Designing a nanobody against an archaeal tyrosine phosphatase domain protein

The site posed a problem of mixed chemistry. On this archaeal protein, annotated as containing a tyrosine-specific protein phosphatase domain, a helical stretch of acidic and polar side chains lay beside a greasy patch edged by arginine. A binder had to cover both, replacing the water around the polar groups with suitable partners. All structures and outcomes here were computed, with no affinity measurements behind them.

Target sequence: MELPLSTTVKAGNWHLDPAEVVEGSLWYGSAPGYDELVALKARLGSSLAIVDLTHNREEQESCKKLGITYDERTPSIEESYAPIPLSKLKLVAQIVDDNIQSGRKVLLHCTAGLGRSPTFAAAYLVHCGLSLSEAKERVTRDRPVWKGKDAAYAGSLEEFAKIQELTRSTF

Starting nanobody, numbered sequentially along the chain: QVQLQESGGGLVQPGGSLRLSCAASGFTSRINYLRWYRQAPGEEREFVAFIRLIDDSTNYADSVKGRFTISRDNGKNTLYLQMNSLKPEDTAVYFCVASPNVFENSWGQGTQVTVSS

Predicted starting complex, target first:
């Protein structure tokens, strides 16, 4: 078993370690400060990619200076009690998937890592074919708190899961 | 299960070109990505390129951008990798990979590419 990312990345204002939801490939958590970005790059190297749901300009500039991939396609997701549009769940899931399929190691994050980023992590797992219950289990395994803002988000995830079940690709 | 068969490998001089093919059959589930990976002796497998099947968008490792082109032909169920301006560092076994998701990958047997003067 690979060591969790958090065992080697404890710097700055990180209150809880990122949760690994796809082994070796995807973590979600709170916003990294500059020191956390340095530590992440030292651990993960050029394969690190950041999917930032807050669209933080200072973080984007820090990533540029540090040579860390920052996926600019990521939309800004307002922390709210309203349902998340299905198109945004799909877009972020696709962005995460593209990075992982390119061999990158992805940190998906919001501000506190308690509402938006676990929700989008679950949506990604559903996009990959897991049931919603399996996705929720993975998301809460290492970060068990998924704050009560989730009522509208849970409805969005349920609708997203139904639509994903109807989607097929033929090769 | 999905079966993948690579071909087109061989010995080539630096600066030369090769075109790899991957014939795919046996799909019983949704496949979202087709990829090329490579592995040099004593090294880990390295991502080379992908094509996303829903829209044919592509992505490449930095080490091959501008030199390699991934493509596909639905009429033949074939994935291609056009490799130009080959360098000794491109010497590896090249694998075709089909991916329904990040938890499941089907790998071909590989084809050897050797770039040597």
């Amino acid at each position: 078993m690979e060591l969790p990312l958090s065992t080697t990345v404890k710097a700055g204002n990180w209150h809880l370690d990122p949760a690994e939801v796809v082994e070796g490939s995807l973590w979600y958590g709170s916003a990294p400060g500059y020191d956390e970005l340095v530590a992440l790059k030292a651990r993960l190297g050029s394969s690190l990619a950041i999917v930032d749901l807050t669209h933080n300009r200072e973080e984007q500039e820090s990533c540029k200076k540090l040579g860390i991939t920052y996926d600019e396609r990521t939309p800004s997701i307002e922390e709210s009690y309203a349902p998340i549009p299905l198109s945004k769940l799909k877009l972020v899931a696709q962005i995460v998937d593209d990075n992982i399929q390119s061999g990158r190691k992805v940190l998906l994050h919001c501000t506190a890592g308690l509402g938006r980023s676990p929700t989008f992590a679950a949506a990604y797992l559903v996009h990959c074919g897991l049931s919603l219950s399996e996705a929720k289990e993975r998301v809460t395994r290492d970060r068990p708190v998924w704050k009560g803002k989730d009522a509208a988000y849970a409805g969005s995830l349920e609708e997203f899961a139904k639509i994903q079940e109807l989607t097929r690709s033929t090769f | 299960q999905v079966q993948l068969q690579e071909s087109g490998g061989g010995l080539v001089q630096p600066g030369g070109s090769l075109r790899l093919s991957c014939a795919a059959s046996g799909f019983t589930s949704r496949i979202n990505y087709l990829r090329w990976y490579r592995q040099a002796p004593g090294e880990e497998r390295e991502f080379v390129a992908f094509i996303r099947l829903i829209d044919d968008s592509t992505n490449y490792a930095d080490s091959v951008k501008g030199r390699f082109t991934i493509s596909r032909d639905n009429g033949k169920n074939t994935l291609y990798l056009q490799m130009n301006s080959l360098k000794p560092e491109d010497t590896a076994v090249y694998f075709c990979v089909a991916s329904p998701n990040v938890f499941e990958n089907s790998w071909g047997q590989g084809t050897q590419v050797t770039v040597s003067s």

In the starting model, the binder's Tyr33, Arg35, Phe47, Phe50, Arg52 and Asn59 faced the target's polar stretch from Asp97 to Ser102. CDR3 lay against the target's Val22, Cys128 and Leu130, and several binder residues gathered around Phe171 at the target's C-terminus. Each design was made from the best so far, the incumbent, and compared with it. All edits were to the binder.

Thr58Ile: predicted binding deteriorated versus the incumbent. This CDR2 threonine had made no lasting contact with the target, yet the isoleucine variant could not be placed with confidence. The contacts did not explain the loss, and the starting design stayed.

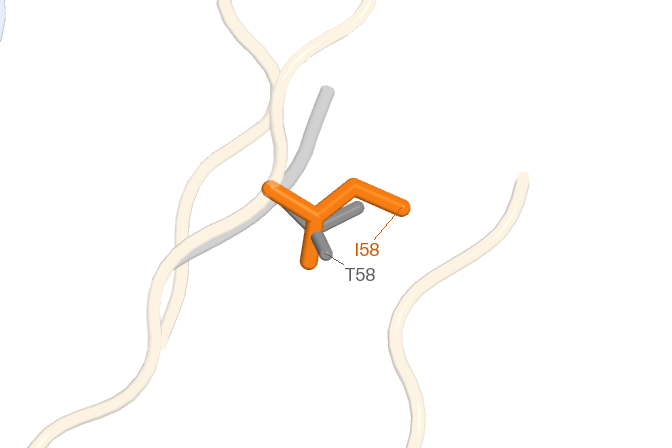
Thr58Ile laid onto the earlier pose, with no target residue near enough to draw; close-ups show old side chains in gray, new ones in orange and target residues in blue. Dashes in these pictures mark polar contacts in a single prediction; only those that persist from model to model count as bonds in the text.

For Asn32Tyr, the predicted outcome was a loss of affinity. The CDR1 asparagine had only grazed the target's Ser169, and with tyrosine no reliable pose emerged. A broad, rigid ring may have been hard to accommodate at this edge of the site. The edit was dropped.

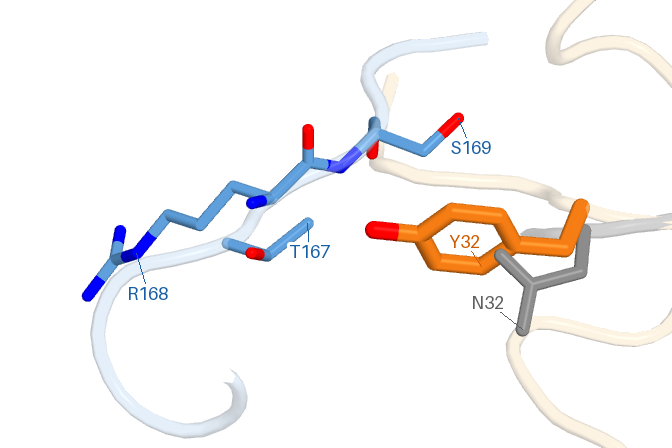
Asn32Tyr laid onto the earlier pose, with target Thr167, Arg168 and Ser169.

With Glu104Arg engineered in, the target was expected to find the binder a tighter partner. Neither side chain at this CDR3 position held a contact, so the charge reversal presumably acted indirectly. Elsewhere, the binder's Tyr33 gained a hydrogen bond to the target's Gln94, and Arg35 to the backbone of Gln101, while packing by Ala24 and Phe27 on the target's Phe171 and by Arg30 on Arg168 disappeared. This became the incumbent.

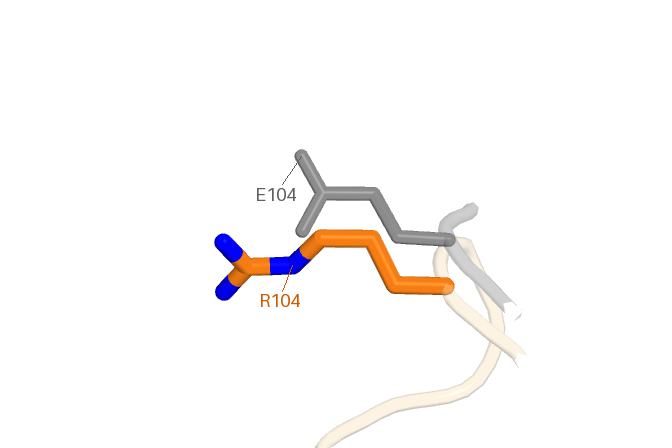
Glu104Arg, with no target residue within drawing range.

Following Ser57Gly, the modelled complex was more stable. Neither residue engaged the target, so the contacts offered no reason. Glycine allows backbone angles that serine disfavors and might have eased the CDR2 turn. The edit was carried forward.

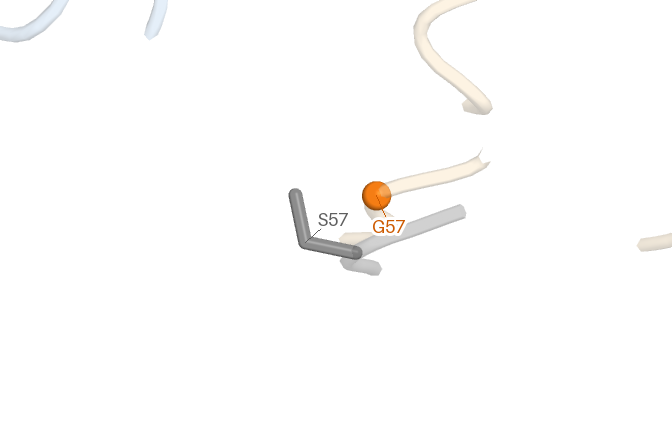
Ser57Gly, with no target residue close enough to show.

With Asn32Lys, predicted affinity stayed about where it was. The asparagine had no steady partner in the incumbent, whereas the slender, flexible lysine reached the backbone of the target's His127 and made a hydrogen bond. An exposed bond of this kind may barely repay the cost of displacing water and ordering a long side chain. The incumbent stood.

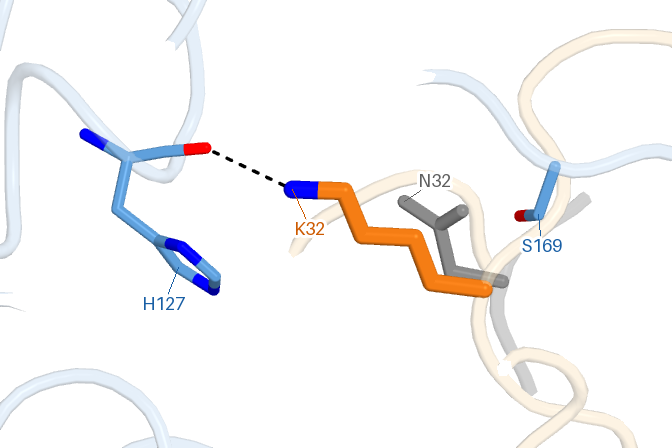
Asn32Lys, with target His127 and Ser169.

Arg30Gly yielded a binder computed to be roughly equivalent to the incumbent. Glycine brushed the target's Phe171 as lightly as arginine had, and the binder's Tyr33 picked up packing against Asp98. This CDR1 side chain apparently contributed little, but the edit was not adopted.

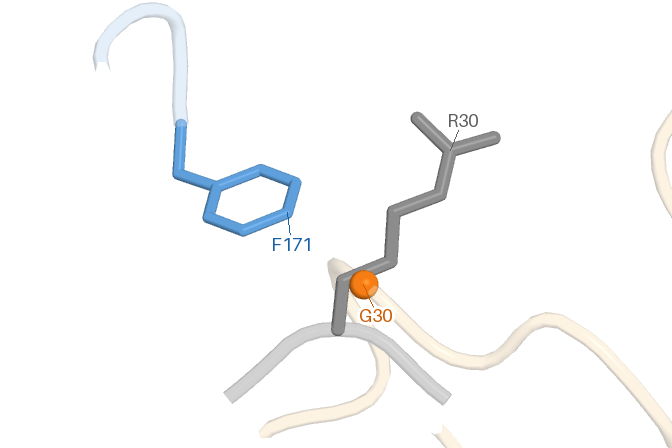
Arg30Gly beside target Phe171.

Asn101Val: predicted binding deteriorated sharply. The CDR3 asparagine had both packed against the target's Cys128 and hydrogen-bonded to its backbone; with valine there was no credible pose. Valine is similar in size but branched and unable to donate a side-chain hydrogen bond, which suggested that the amide mattered. Asparagine was retained.

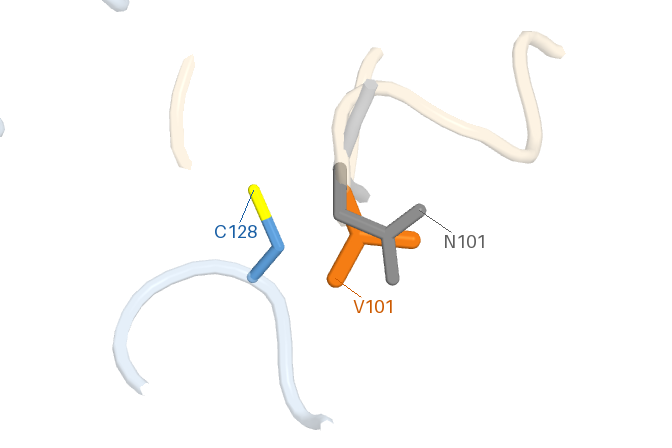
Asn101Val beside target Cys128.

For Arg30Gly+Thr58Ile+Asn105Gln, the prediction was essentially no change in affinity. Position 30 lost its faint touch on the target's Phe171, and neither position 58 nor CDR3 position 105 had a stable contact before or after. Ile58, unfavorable alone in the starting design, was tolerated in this setting, so its cost seemed to depend on context. None of the edits was kept.

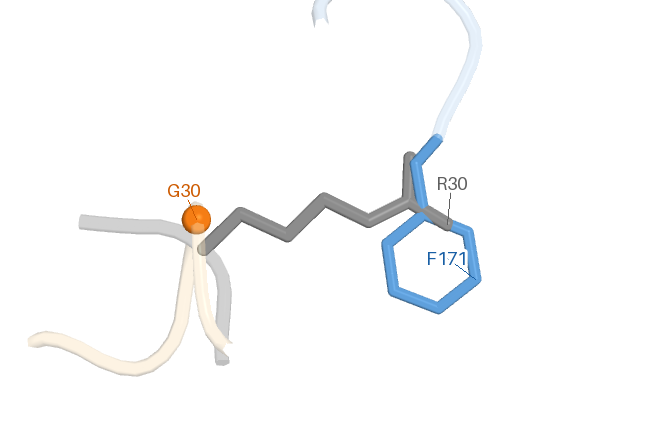
Arg30Gly from the combined design, with target Phe171.

Given Arg30Lys, the target was predicted to find the binder a much unchanged partner. Lysine preserved the charge but gave up the glancing contact with the target's Phe171, while the binder's Phe50 gained packing on Ser102. With arginine, lysine and glycine faring alike, position 30 appeared to need neither length nor charge. The incumbent remained.

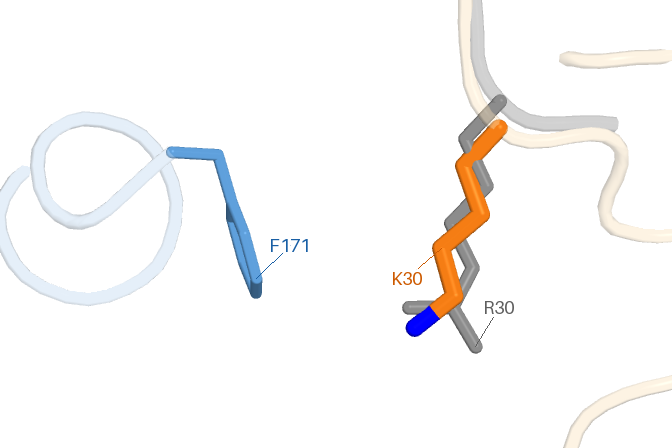
Arg30Lys near target Phe171.

Following Arg30Leu+Asn101Asp+Phe103Lys, the modelled complex was far less stable and had no dependable pose. Arg30 had been marginal, but Asn101 had bonded to the backbone of the target's Cys128, and CDR3's Phe103 had rested against Val22, Cys128, Leu130 and Arg138. Aspartate, like valine, lacks the amide donor, and lysine would put a charge on a largely nonpolar patch beside an arginine. Either could have been costly, but the edits could not be separated, and all were discarded.

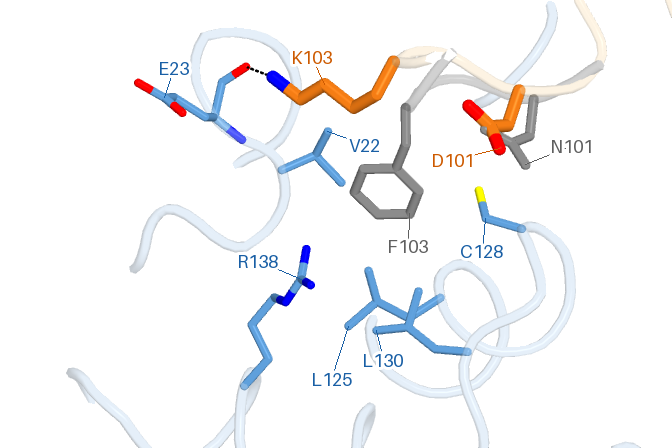
Phe103Lys and Asn101Asp, with target Val22, Glu23, Leu125, Cys128, Leu130 and Arg138.

With Arg30Gly+Asn32Lys+Ile54Ser, predicted affinity rose. Gly30 now made a main-chain hydrogen bond with the backbone of the target's Ser169, and Lys32 packed on His127 as well as bonding to its backbone. In CDR2, Ser54 skimmed Gln94 and Ser169, where isoleucine had held no contact. The binder's Thr28 also settled on Phe171, and Arg52 gained a hydrogen bond to Gln94. Gly30 and Lys32 had each been neutral alone and Ser54 was never tried alone, so the credit belonged to the set, which formed the new incumbent.

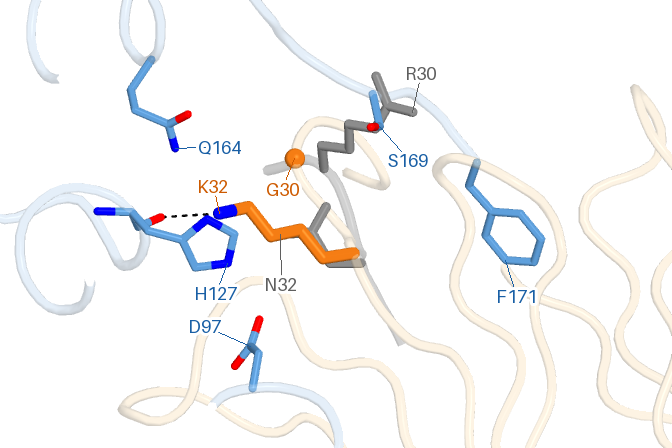
Arg30Gly and Asn32Lys, with target Asp97, His127, Gln164, Ser169 and Phe171.

Phe50Lys+Arg52Lys+Leu53Tyr yielded a much looser binder in the prediction, with no trustworthy placement. In CDR2, Phe50 had covered the target's Asp98 and Gln101, and Leu53 had leaned on Phe171. Arg52, though near the like-charged target Arg73, had formed a salt bridge with Asp98 while packing on and bonding to Gln94. Lysines keep or add positive charge but cannot reproduce a flat ring or a guanidinium group, so shape may have mattered more than charge. No single edit could be blamed, and the set was rejected.

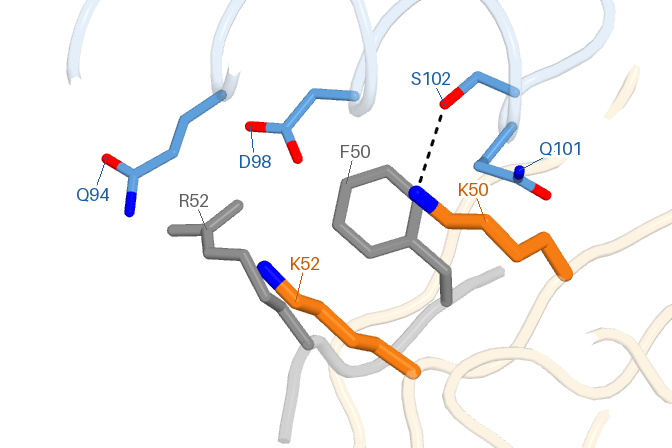
Phe50Lys and Arg52Lys, with target Gln94, Asp98, Gln101 and Ser102.

Tyr33Asn: computed binding deteriorated severely, and the pose became uncertain. This CDR1 tyrosine had lain across the target's Asp97, Asp98 and Gln101, hydrogen-bonding to both the side chain and the backbone of Asp98. Asparagine is also polar, but probably lacked the reach and surface to do the same work. Tyrosine stayed.

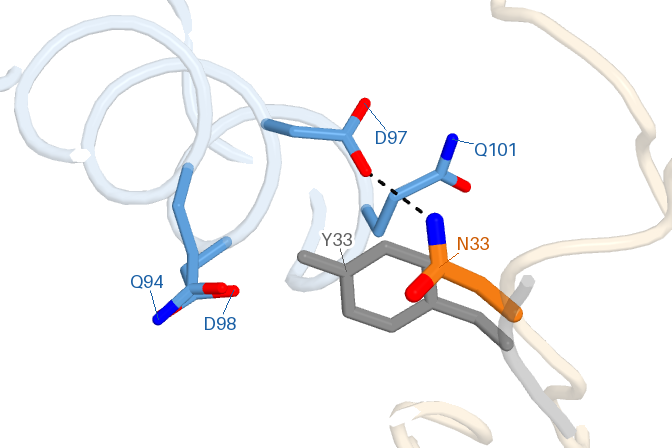
Tyr33Asn, with target Gln94, Asp97, Asp98 and Gln101.

For Leu34Thr+Phe50Thr+Leu53Asn, the predicted outcome was a large loss of affinity, and the binder shifted. Leu34 in CDR1 and Leu53 had both packed on the target's Phe171; their replacements did not, and the binder's Ala24 and Thr28 left it too. Thr50 traded the ring's packing on Asp98 and Gln101 for a hydrogen bond to the Gln101 backbone and contact with Ser102. The binder's Lys32 abandoned its His127 bond for a salt bridge with Asp97, Phe47 reached Gly103, and Asn59 bonded to the Ser102 backbone. These mostly polar gains apparently could not replace the lost packing, and the incumbent was kept.

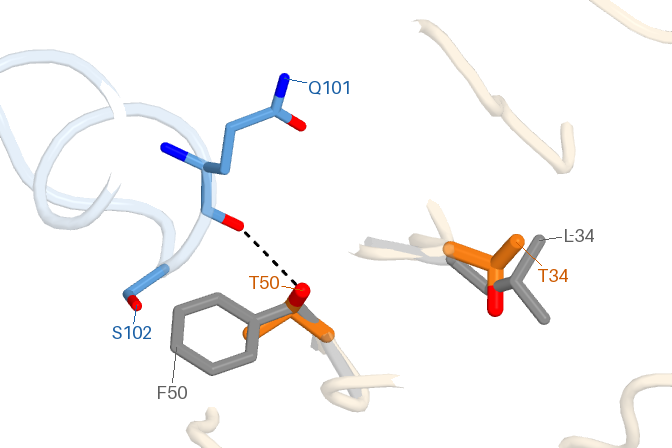
Phe50Thr and Leu34Thr, with the old binder laid onto the new pose and target Gln101 and Ser102 drawn.

Once Gly30Glu+Asn59Tyr+Val102Leu was introduced, the target was expected to find the binder a far looser partner. No convincing pose remained. Gly30 had bonded to the backbone of the target's Ser169, CDR2's Asn59 to Ser102, and CDR3's Val102 had nestled among Val22, Ile100 and Cys128. Every replacement was larger, making crowding plausible, though where it arose was unresolved. The edits were set aside.

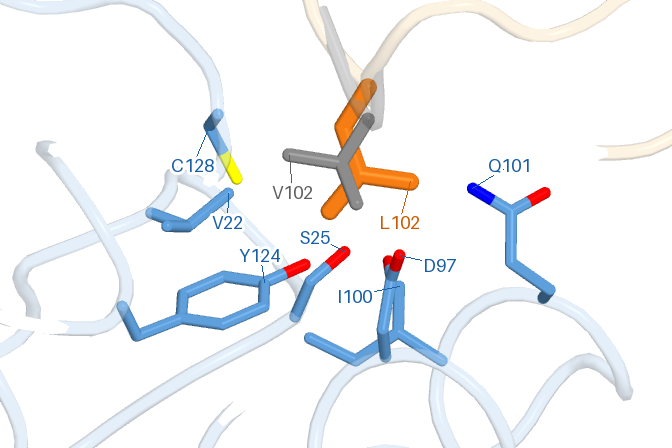
Val102Leu, with target Val22, Ser25, Asp97, Ile100, Gln101, Tyr124 and Cys128.

Following Pro100Phe, the predicted complex was more stable. Neither side chain had a persistent target contact, but the neighboring binder residue Ser99 gained a hydrogen bond to the target's Gln101. Removing proline's backbone constraint may have let CDR3 settle differently. The gain came despite Ala24 and Leu34 losing their packing on Phe171, and Lys32 its packing on His127. This became the incumbent.

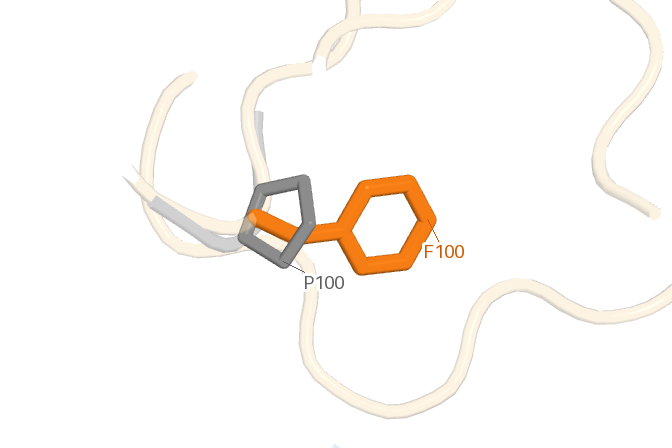
Pro100Phe, with no target residue near enough to appear.

With Tyr33Phe+Arg35Asn+Arg52Lys, predicted affinity fell steeply and no pose could be trusted. Phenylalanine removed the hydroxyl of Tyr33, which had bonded to the target's Asp98. Asparagine shortened CDR1's Arg35, which had packed on Gln101 and bonded to its side chain and backbone. Lysine altered the residue that had paired with Asp98 and packed on Gln94. The polar network probably suffered as a whole, with individual shares unknown, and the edits were not kept.

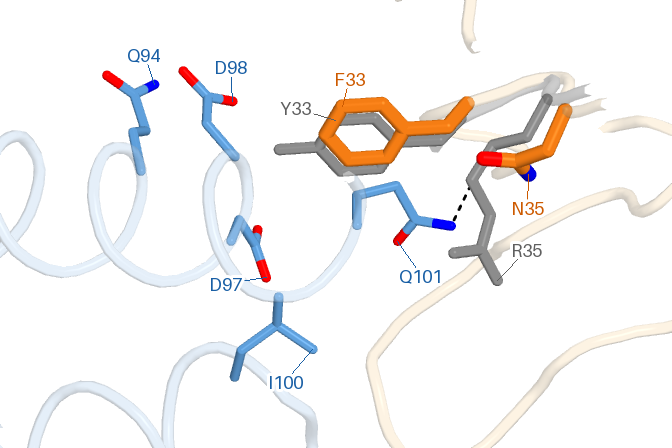
Tyr33Phe and Arg35Asn, with target Gln94, Asp97, Asp98, Ile100 and Gln101.

The best design overall was therefore the one that acquired Phe100, carrying Arg30Gly+Asn32Lys+Ile54Ser+Ser57Gly+Pro100Phe+Glu104Arg relative to the start. It was predicted to bind far better than the starting nanobody, with a confidently modelled interface.

Final sequence: QVQLQESGGGLVQPGGSLRLSCAASGFTSGIKYLRWYRQAPGEEREFVAFIRLSDDGTNYADSVKGRFTISRDNGKNTLYLQMNSLKPEDTAVYFCVASFNVFRNSWGQGTQVTVSS

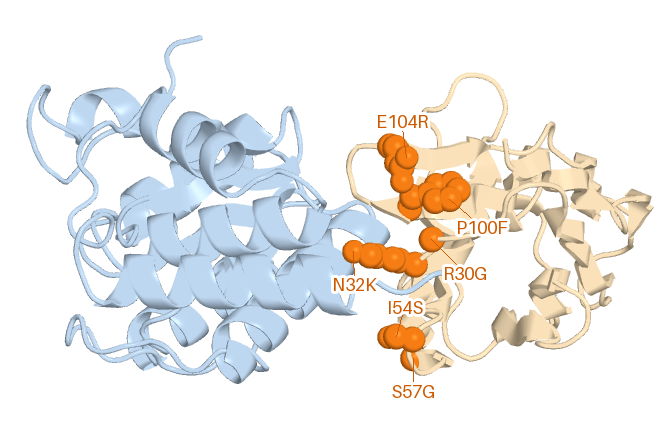
The final complex, with the target in pale blue, the binder in pale orange and side chains that differ from the start as orange spheres.

The predictions favored a binder that met the target's polar helix with flat rings and long hydrogen-bond donors: Tyr33 across Asp97, Asp98 and Gln101, Arg35 on Gln101, and Arg52 paired with Asp98. The binder's Phe47 and Phe50 supplied aromatic cover, with Ser99 bonding to Gln101 and Asn59 to Ser102. At the neighboring patch, they favored an amide at binder position 101 for the Cys128 backbone, a compact valine at 102, and a phenylalanine at 103 against Val22, Leu130 and Arg138. Single edits supported Tyr33 and Asn101 most directly; the other preferences rested on contacts or combined edits.

The models disfavored shrinking the aromatic anchors, tyrosine at position 32, and combinations that put lysine at 50, 52 or 103. Packing on the target's Phe171 appeared negotiable, since the final interface did without it. The predicted gains came from leaving the central side chains intact and adjusting the loops around them, with Gly57, Phe100, Arg104 and the joint change to Gly30, Lys32 and Ser54.